The target was UDP-N-acetylmuramate--L-alanine ligase, an enzyme of bacterial cell wall synthesis, from Candidatus Oscillibacter excrementigallinarum. The sequence used may represent just one domain.

Target sequence: MAKELPYKRVVLAFQPHTYSRTAKLFDRFVEELKLADAAIVAEIYAARETNTIGISSGDLCKKVPGSVYCSNLEQVTDRLRAIAQPGDLVLTVGAGDIYRAGEALLKE

Starting antibody Fv: VH: QVQLQQSGAELVRPGASVTLSCKASGYTFTSYAIHWVKQTPVHGLEWIGTIDPKYGKTAYNQKFKGKAILTAGKSSSTAYMELRSLTSEDSAVYYCTGSTLFESYWGQGTLVTVSA VL: DVVMTQTPLSLPVSLGDQASISCRSSQSLDDDDGDAIFHWYLQKPGQSPNLLIYKISNRASGVPDRFSGSGSGTDFTLKISRVEAEDLGVYFCSQNYKDVVTFGGGTKLEIK

Computed backbone of the complex, before any changes:
Amino acid sequence: MAKELPYKRVVLAFQPHTYSRTAKLFDRFVEELKLADAAIVAEIYAARETNTIGISSGDLCKKVPGSVYCSNLEQVTDRLRAIAQPGDLVLTVGAGDIYRAGEALLKE
Amino acid sequence: QVQLQQSGAELVRPGASVTLSCKASGYTFTSYAIHWVKQTPVHGLEWIGTIDPKYGKTAYNQKFKGKAILTAGKSSSTAYMELRSLTSEDSAVYYCTGSTLFESYWGQGTLVTVSA
Amino acid sequence: DVVMTQTPLSLPVSLGDQASISCRSSQSLDDDDGDAIFHWYLQKPGQSPNLLIYKISNRASGVPDRFSGSGSGTDFTLKISRVEAEDLGVYFCSQNYKDVVTFGGGTKLEIK
Repeated sequence: MAKELPYKRVVLAFQPHTYSRTAKLFDRFVEELKLADAAIVAEIYAARETNTIGISSGDLCKKVPGSVYCSNLEQVTDRLRAIAQPGDLVLTVGAGDIYRAGEALLKE
Repeated sequence: QVQLQQSGAELVRPGASVTLSCKASGYTFTSYAIHWVKQTPVHGLEWIGTIDPKYGKTAYNQKFKGKAILTAGKSSSTAYMELRSLTSEDSAVYYCTGSTLFESYWGQGTLVTVSA
Repeated sequence: DVVMTQTPLSLPVSLGDQASISCRSSQSLDDDDGDAIFHWYLQKPGQSPNLLIYKISNRASGVPDRFSGSGSGTDFTLKISRVEAEDLGVYFCSQNYKDVVTFGGGTKLEIK
């Protein structure tokens, strides 16, 4: 989708919402993450769930070669700073405070 | 190589308590949900509860609330289950199992025998 | 709690037979978010259970392609296209719905 725009490449920072939803939509999320030229995957937003499934964003990263797992917002921001280039389309998608990583990057 | 090593067999009296241990190796302990499962010939496999060792959160089968208490030591990579106020109905093989969405590793089981 | 009912309780077979094991839940495991968290395990004699199929139809690592899983809603099926001696044991289904895990009662696959 985003690869059809006039940008050089797509950088995606994604935070999945809840353990159960991530487990149920796992293959779909893997497919969507593979569309990005660089993918950063933040740890799953638990909401009120207990992780009885035993799923993490690391599991998504294992299925998406070249993706990066980040356990917190600071790591997402640091990774975005390390890989973002002029002309990149940077997308932040998901629950919680993932958009704050995008805001921190823009201040630079 | 993922391994879950459970503590040895227990022979205990009614009314006592016992704590079973489950030591994980070969993976990051906080990456797996740790479940405890009871197996008897009569009831088959019964889920007792789960601990998420990353945050210490637990979920219990309502049947086992008050009977079982789940804890974990992150630094020792060990999950624990305390069984309280033992009766003959608590005699069983107890498994710990660590799971992700697509992997499941089971301990060897611990036999608990409650006998007067 | 969701009750999982397996049939048959015992399934005698000859080696090379097809086998089919059913698991039925007391309520639908479907919702708007995708595939149910429903698994199959095999417990061989004297062993701990081992994961066979996860999320209805996905074979766990090292599981031969003669095993297949299917189903939705309340009805789930495990099929073995050609039974081998190493497939003998007790098969359990399981589900995880709203952080409550329940198992089926088991199906013993054994030689006639």

The site combined a helical patch, including R21, A23, K24 and F26, with a loop running from E49 to I55 and the nearby D59. Numbering here is sequential along each chain; antibody residues carry VH or VL, and unlabelled residues belong to the target. At the start, VH CDR-H1, CDR-H2 and VL CDR-L3 gathered around T50 and T52 of the target, VL CDR-L1 and CDR-L2 faced A23 and K24, and VH CDR-H3 reached F26 and D59. All structures and changes in binding were computed, and none was checked by experiment.

The first trial combined T to S at VH position 58 with N to Q at VL position 96, and was predicted to weaken binding. VL Q96 kept the hydrogen bond to T52 and also reached its backbone and I53, while VH S58 gave up a marginal contact with T50. Elsewhere, losses included the VL D31 salt bridge to K24 and the VL D99 hydrogen bond to T50. Local gains may have been paid for across the interface, and the starting design remained the running best.

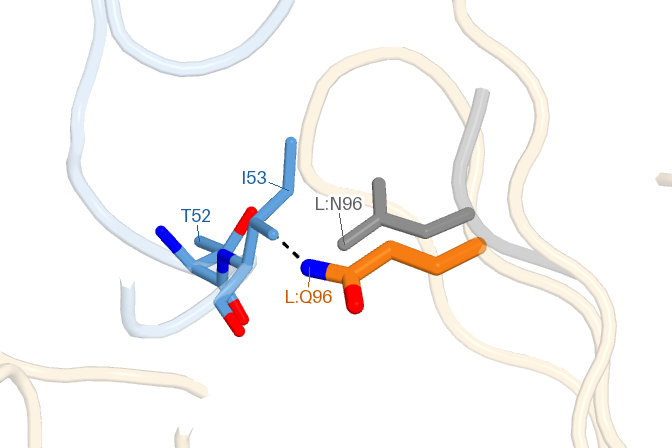
N to Q at VL position 96 beside T52 and I53, with the old side chain gray, the new one orange and target residues blue. Dashes in these pictures mark polar contacts in a single prediction; some don't hold up in repeat predictions, and the text doesn't count them.

S to D at VH position 31, together with V to I at VL position 101, was predicted to strengthen binding. VH D31 only grazed G54, neither residue at VL position 101 made steady contact, and VH F102 lost touch with K63. These contacts did not explain the gain, nor could either mutation be credited alone. Both were carried into the running best.

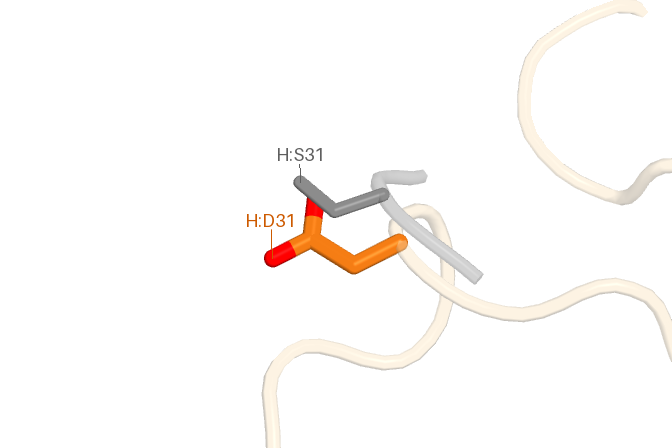
S to D at VH position 31, with no target residue near enough to draw.

A to V at VH position 33 scored above the running best. The alanine had touched T52, whereas the branched valine lay against N51 and G54. VH L101 left F26 and formed backbone hydrogen bonds with I53 and G54. A little more nonpolar bulk apparently seated the target loop where its backbone could pair with CDR-H3. The valine was kept.

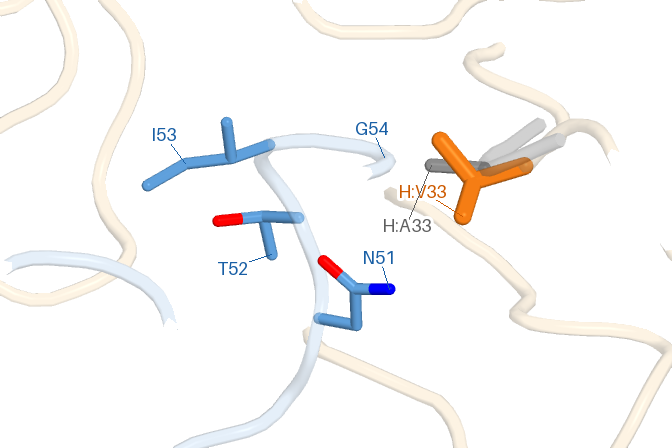
A to V at VH position 33, with target residues N51 to G54.

Pairing A to L at VH position 59 with N to Y at VL position 96 was expected to hurt. The leucine extended its contact from T50 to T52, but the tyrosine traded a hydrogen bond with T52 for contact with I53. VH K57 and VL D99 also lost their hydrogen bonds to the loop. Two larger side chains may have crowded this polar region, and the pair was dropped.

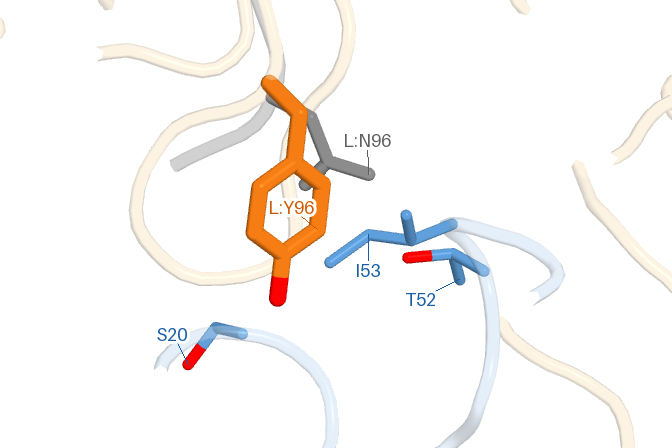
N to Y at VL position 96, near S20, T52 and I53.

K to G at VL position 98 ranked level with the running best and was not adopted. Although this position lay in CDR-L3, neither residue touched the target steadily, so the lysine probably contributed little.

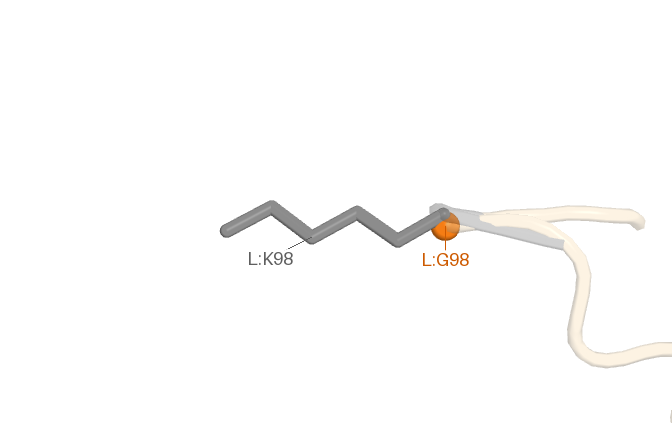
K to G at VL position 98, with no target residue in drawing range.

V to N at VH position 33 and I to A at VL position 56 were together predicted to destabilize the complex greatly. The asparagine replaced valine's packing against N51 and G54 with a hydrogen bond to the N51 backbone. VH H35 lost its bond to T52, and VL K55 its packing against A23. A polar amide may have been a poor substitute for nonpolar bulk, though VL position 56, which had no steady target contact, could have acted indirectly.

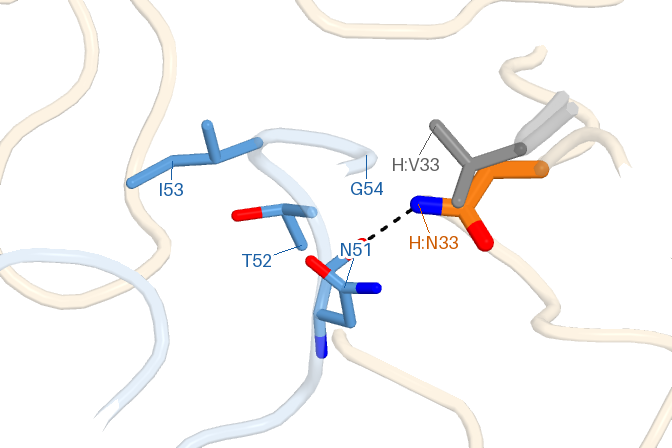
V to N at VH position 33, alongside the stretch from N51 to G54.

F to Y at VH position 102 ranked lower than the running best. Phenylalanine had rested against both F26 and D59. Tyrosine hydrogen-bonded to D59 but left F26, which VH L101 picked up instead. The new bond seemingly did not repay the lost contact between aromatic rings.

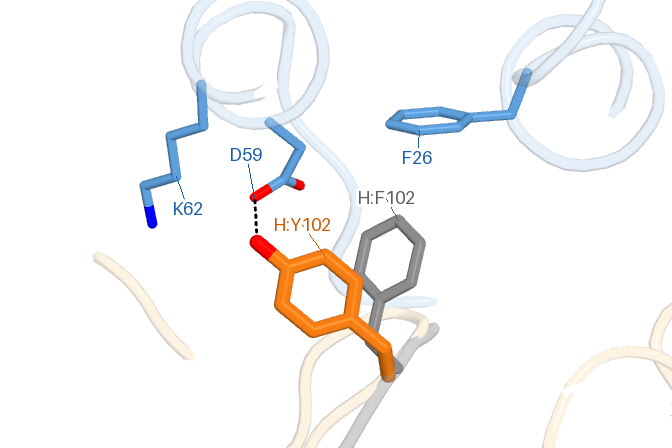
F to Y at VH position 102, with F26, D59 and K62.

F to L, again at VH position 102, was predicted to weaken binding. Leucine retained F26 and D59 and added K62 and K63, and VH E103 gained a salt bridge to K62. However, VH L101 lost A23 and its backbone bond to I53, and VH A59 lost T50. The flat ring may have positioned CDR-H3 in a way that hydrophobicity alone could not.

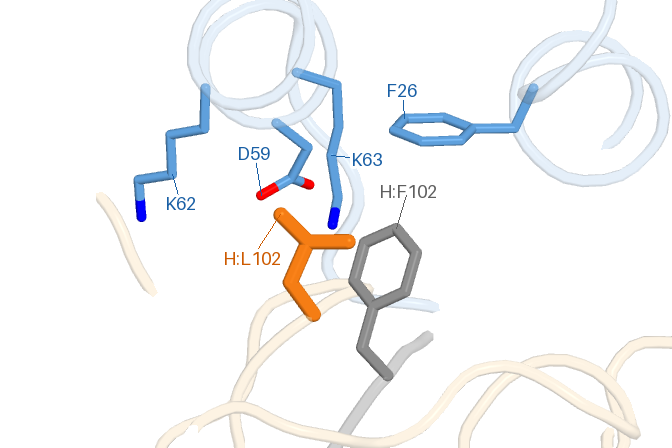
F to L at VH position 102, among F26, D59, K62 and K63.

Y to N at VH position 55, combined with D to E at VL position 35, left predicted binding essentially unchanged. Faint tyrosine contacts with Y19 and E43 disappeared, and the backbone hydrogen bond from VL position 35 to K24 gave way to a glancing contact. New packing of VL D33 against K24 may have compensated. Neither mutation was retained.

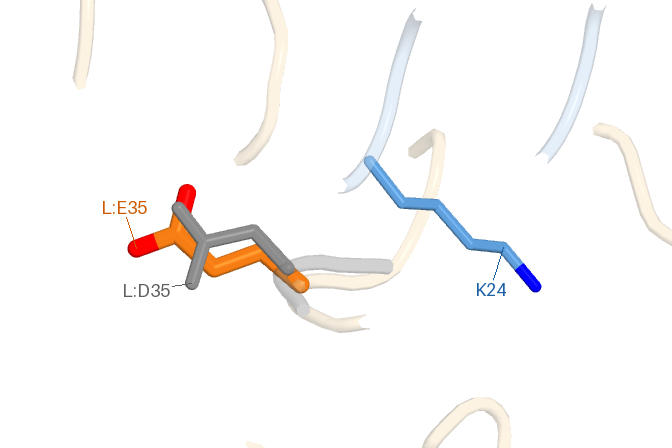
D to E at VL position 35, next to K24.

K to N at VL position 55 scored below the running best. Lysine had lain along A23 and K24 and hydrogen-bonded to both backbones; the shorter asparagine kept only the bond to A23. VH L101 also shifted toward F26 and I55, losing both backbone bonds to the loop. Lysine's reach and charged amine, well suited to backbone carbonyls, probably mattered here.

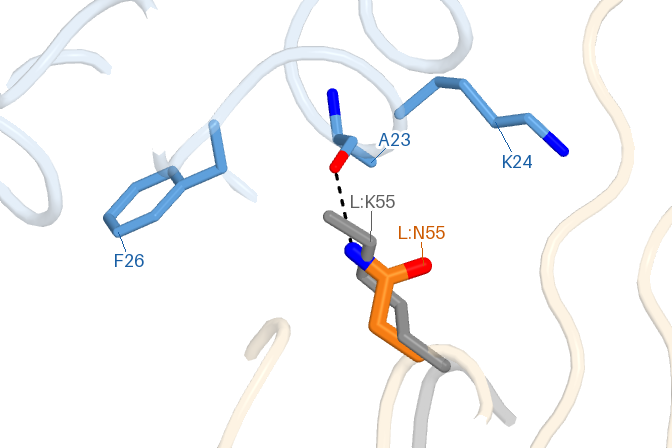
K to N at VL position 55, with A23, K24 and F26.

F to D at VH position 102 was predicted to destabilize the complex. It removed the ring from F26 and put a carboxylate close to the like-charged D59, while VH L101 again lost its backbone bonds to I53 and G54. Repulsion plausibly added to the cost of losing phenylalanine's fit.

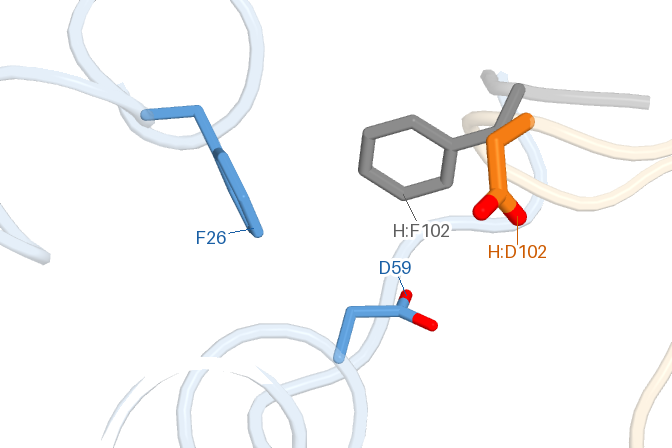
F to D at VH position 102, near F26 and D59.

D to M at VL position 99 made no clear difference to the ranking and was set aside. Aspartate had hydrogen-bonded to T52 and the T50 backbone. Methionine spread over E49, N51, T52 and I53 and bonded to T52 through its own backbone. VL N96 gained a hydrogen bond to the loop, while VH H35 and VH K57 each lost one, suggesting an even exchange.

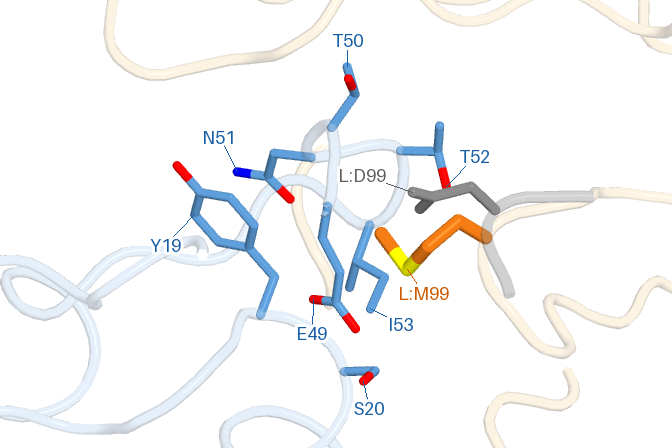
D to M at VL position 99, with Y19, S20 and the loop from E49 to I53.

T to L at VH position 100, made with D to Q at VL position 33, ranked far lower than the running best. Glutamine replaced a salt bridge to R21 with a neutral hydrogen bond and lay against R21 and K24. Leucine, like threonine, only brushed the target. Lost charge pairing or awkward bulk in CDR-H3 could have contributed, but the contacts did not account for so large a drop.

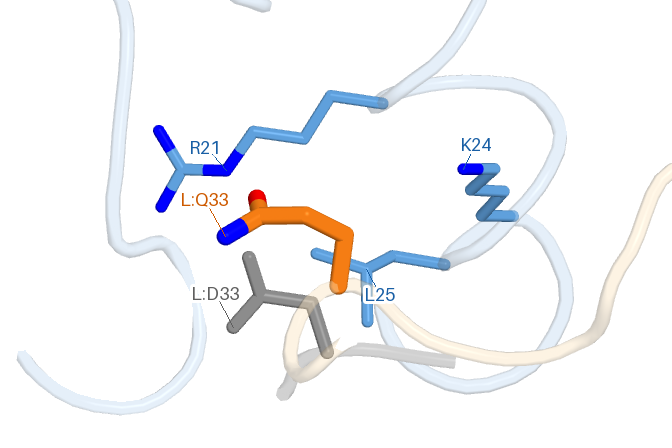
D to Q at VL position 33, beside R21, K24 and L25.

Two VL mutations, D to A at position 33 and N to D at position 96, were expected to hurt substantially. Alanine exchanged the R21 salt bridge for a backbone hydrogen bond to K24, while aspartate kept the bond to T52. The antibody shifted on the target, and VL D31 and VL D35 lost their bonds to K24. The loosening of CDR-L1 offered a likely explanation, though either mutation might have caused it.

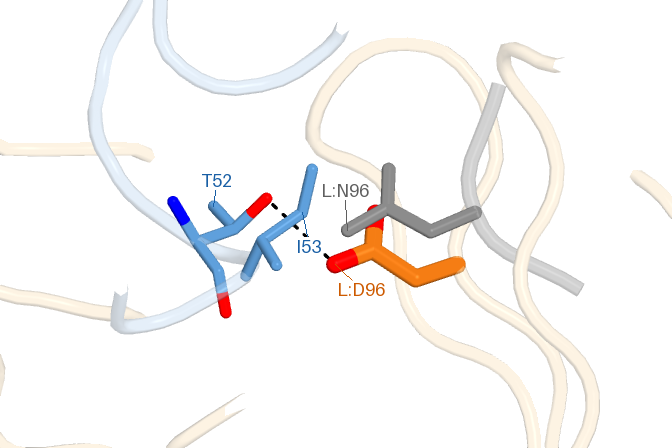
N to D at VL position 96, with T52 and I53.

L to Y at VH position 101 with D to S at VL position 33 scored about the same as the running best and was not kept. Tyrosine retained A23 and the backbone bond to G54, gave up I53, and reached F26, I55 and D59. Serine touched K24 instead of pairing with R21, and VH H35 and VL D99 each lost a hydrogen bond. The R21 salt bridge was thus dispensable in this combination, perhaps offset by broader aromatic packing.

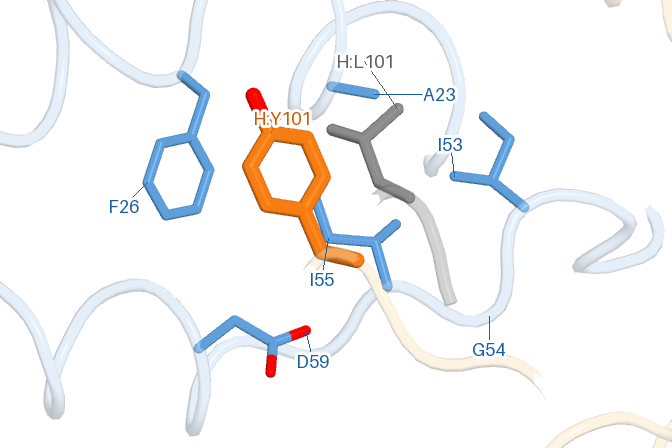
L to Y at VH position 101, surrounded by A23, F26, I53 to I55 and D59.

L to P at VH position 101 plus D to N at VL position 99 was predicted to weaken binding sharply. Proline touched only I55, losing A23 and both backbone bonds to the loop. Asparagine still bonded to T52 but not T50, and VH H35 lost its bond to T52. Proline lacks a backbone NH and restricts loop shape, making it the likelier cause, although it was not tested alone.

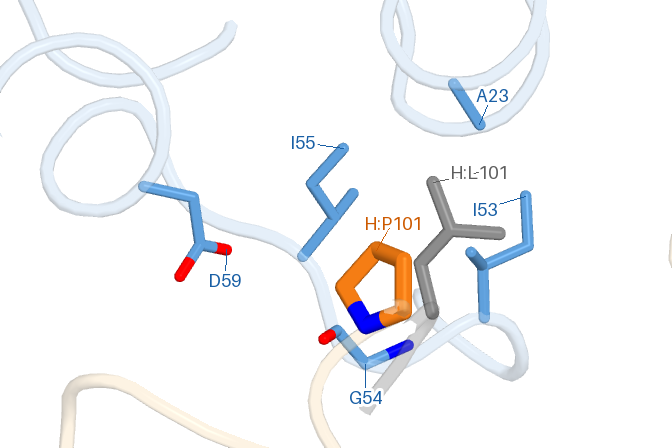
L to P at VH position 101, with A23, I53 to I55 and D59.

D to G at VL position 99 produced no appreciable change in predicted binding and was not carried forward. Glycine merely skimmed T52; the aspartate's hydrogen bonds vanished, as did those of VH H35 and VH K57 to the loop. As with methionine, the result suggested that these bonds brought little net benefit, possibly because water could satisfy the same groups.

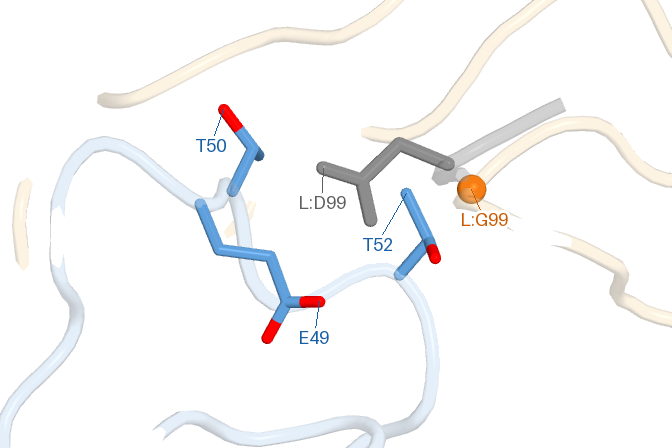
D to G at VL position 99, near E49, T50 and T52.

With D to G at VL position 31, the design ranked alongside the running best without replacing it. The salt bridge to K24 disappeared, and VL D35 switched from a backbone bond to packing against that lysine. The ion pair was apparently worth little while neighbouring residues still engaged K24.

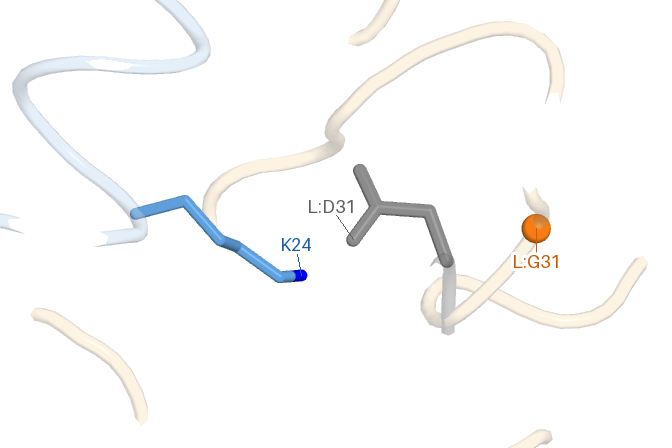
D to G at VL position 31, opposite K24.

The best design overall carried S to D at VH position 31, A to V at VH position 33 and V to I at VL position 101. It ranked far higher than the start, with moderate confidence in its predicted interface.

Final antibody Fv: VH: QVQLQQSGAELVRPGASVTLSCKASGYTFTDYVIHWVKQTPVHGLEWIGTIDPKYGKTAYNQKFKGKAILTAGKSSSTAYMELRSLTSEDSAVYYCTGSTLFESYWGQGTLVTVSA VL: DVVMTQTPLSLPVSLGDQASISCRSSQSLDDDDGDAIFHWYLQKPGQSPNLLIYKISNRASGVPDRFSGSGSGTDFTLKISRVEAEDLGVYFCSQNYKDVITFGGGTKLEIK

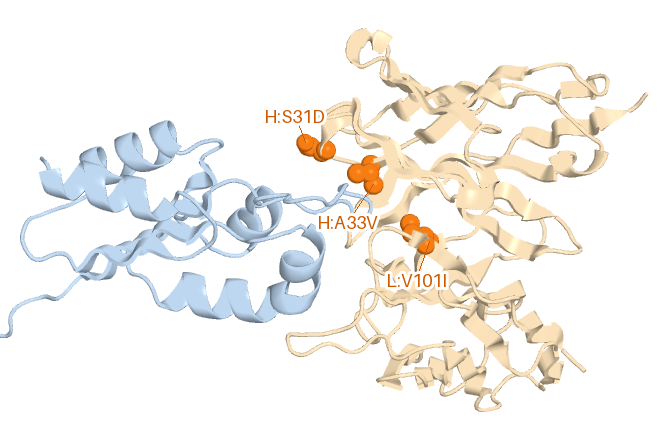
The whole final complex, with the target pale blue, the antibody pale orange and the side chains changed from the start as orange spheres.

The predictions favored a binder that fitted closely against the target's N51 to G54 loop while holding the helical patch. They preferred valine's compact nonpolar bulk at VH position 33, and phenylalanine at VH position 102 against F26 and D59, where tyrosine, leucine and aspartate all ranked lower. At VH position 101 they favored a large hydrophobic residue with a backbone free to hydrogen-bond to the loop, and at VL position 55 a lysine long enough to engage both A23 and K24. Asparagine at VL position 96, bonded to T52, was the safest choice, although its replacements were tested only in pairs. VL positions 31, 98 and 99 tolerated glycine individually, and the need for an acid at VL position 33 facing R21 remained unsettled. The predictions argued against negative charge beside D59, probably against proline at VH position 101, and against gaining a local contact at the expense of the surrounding fit.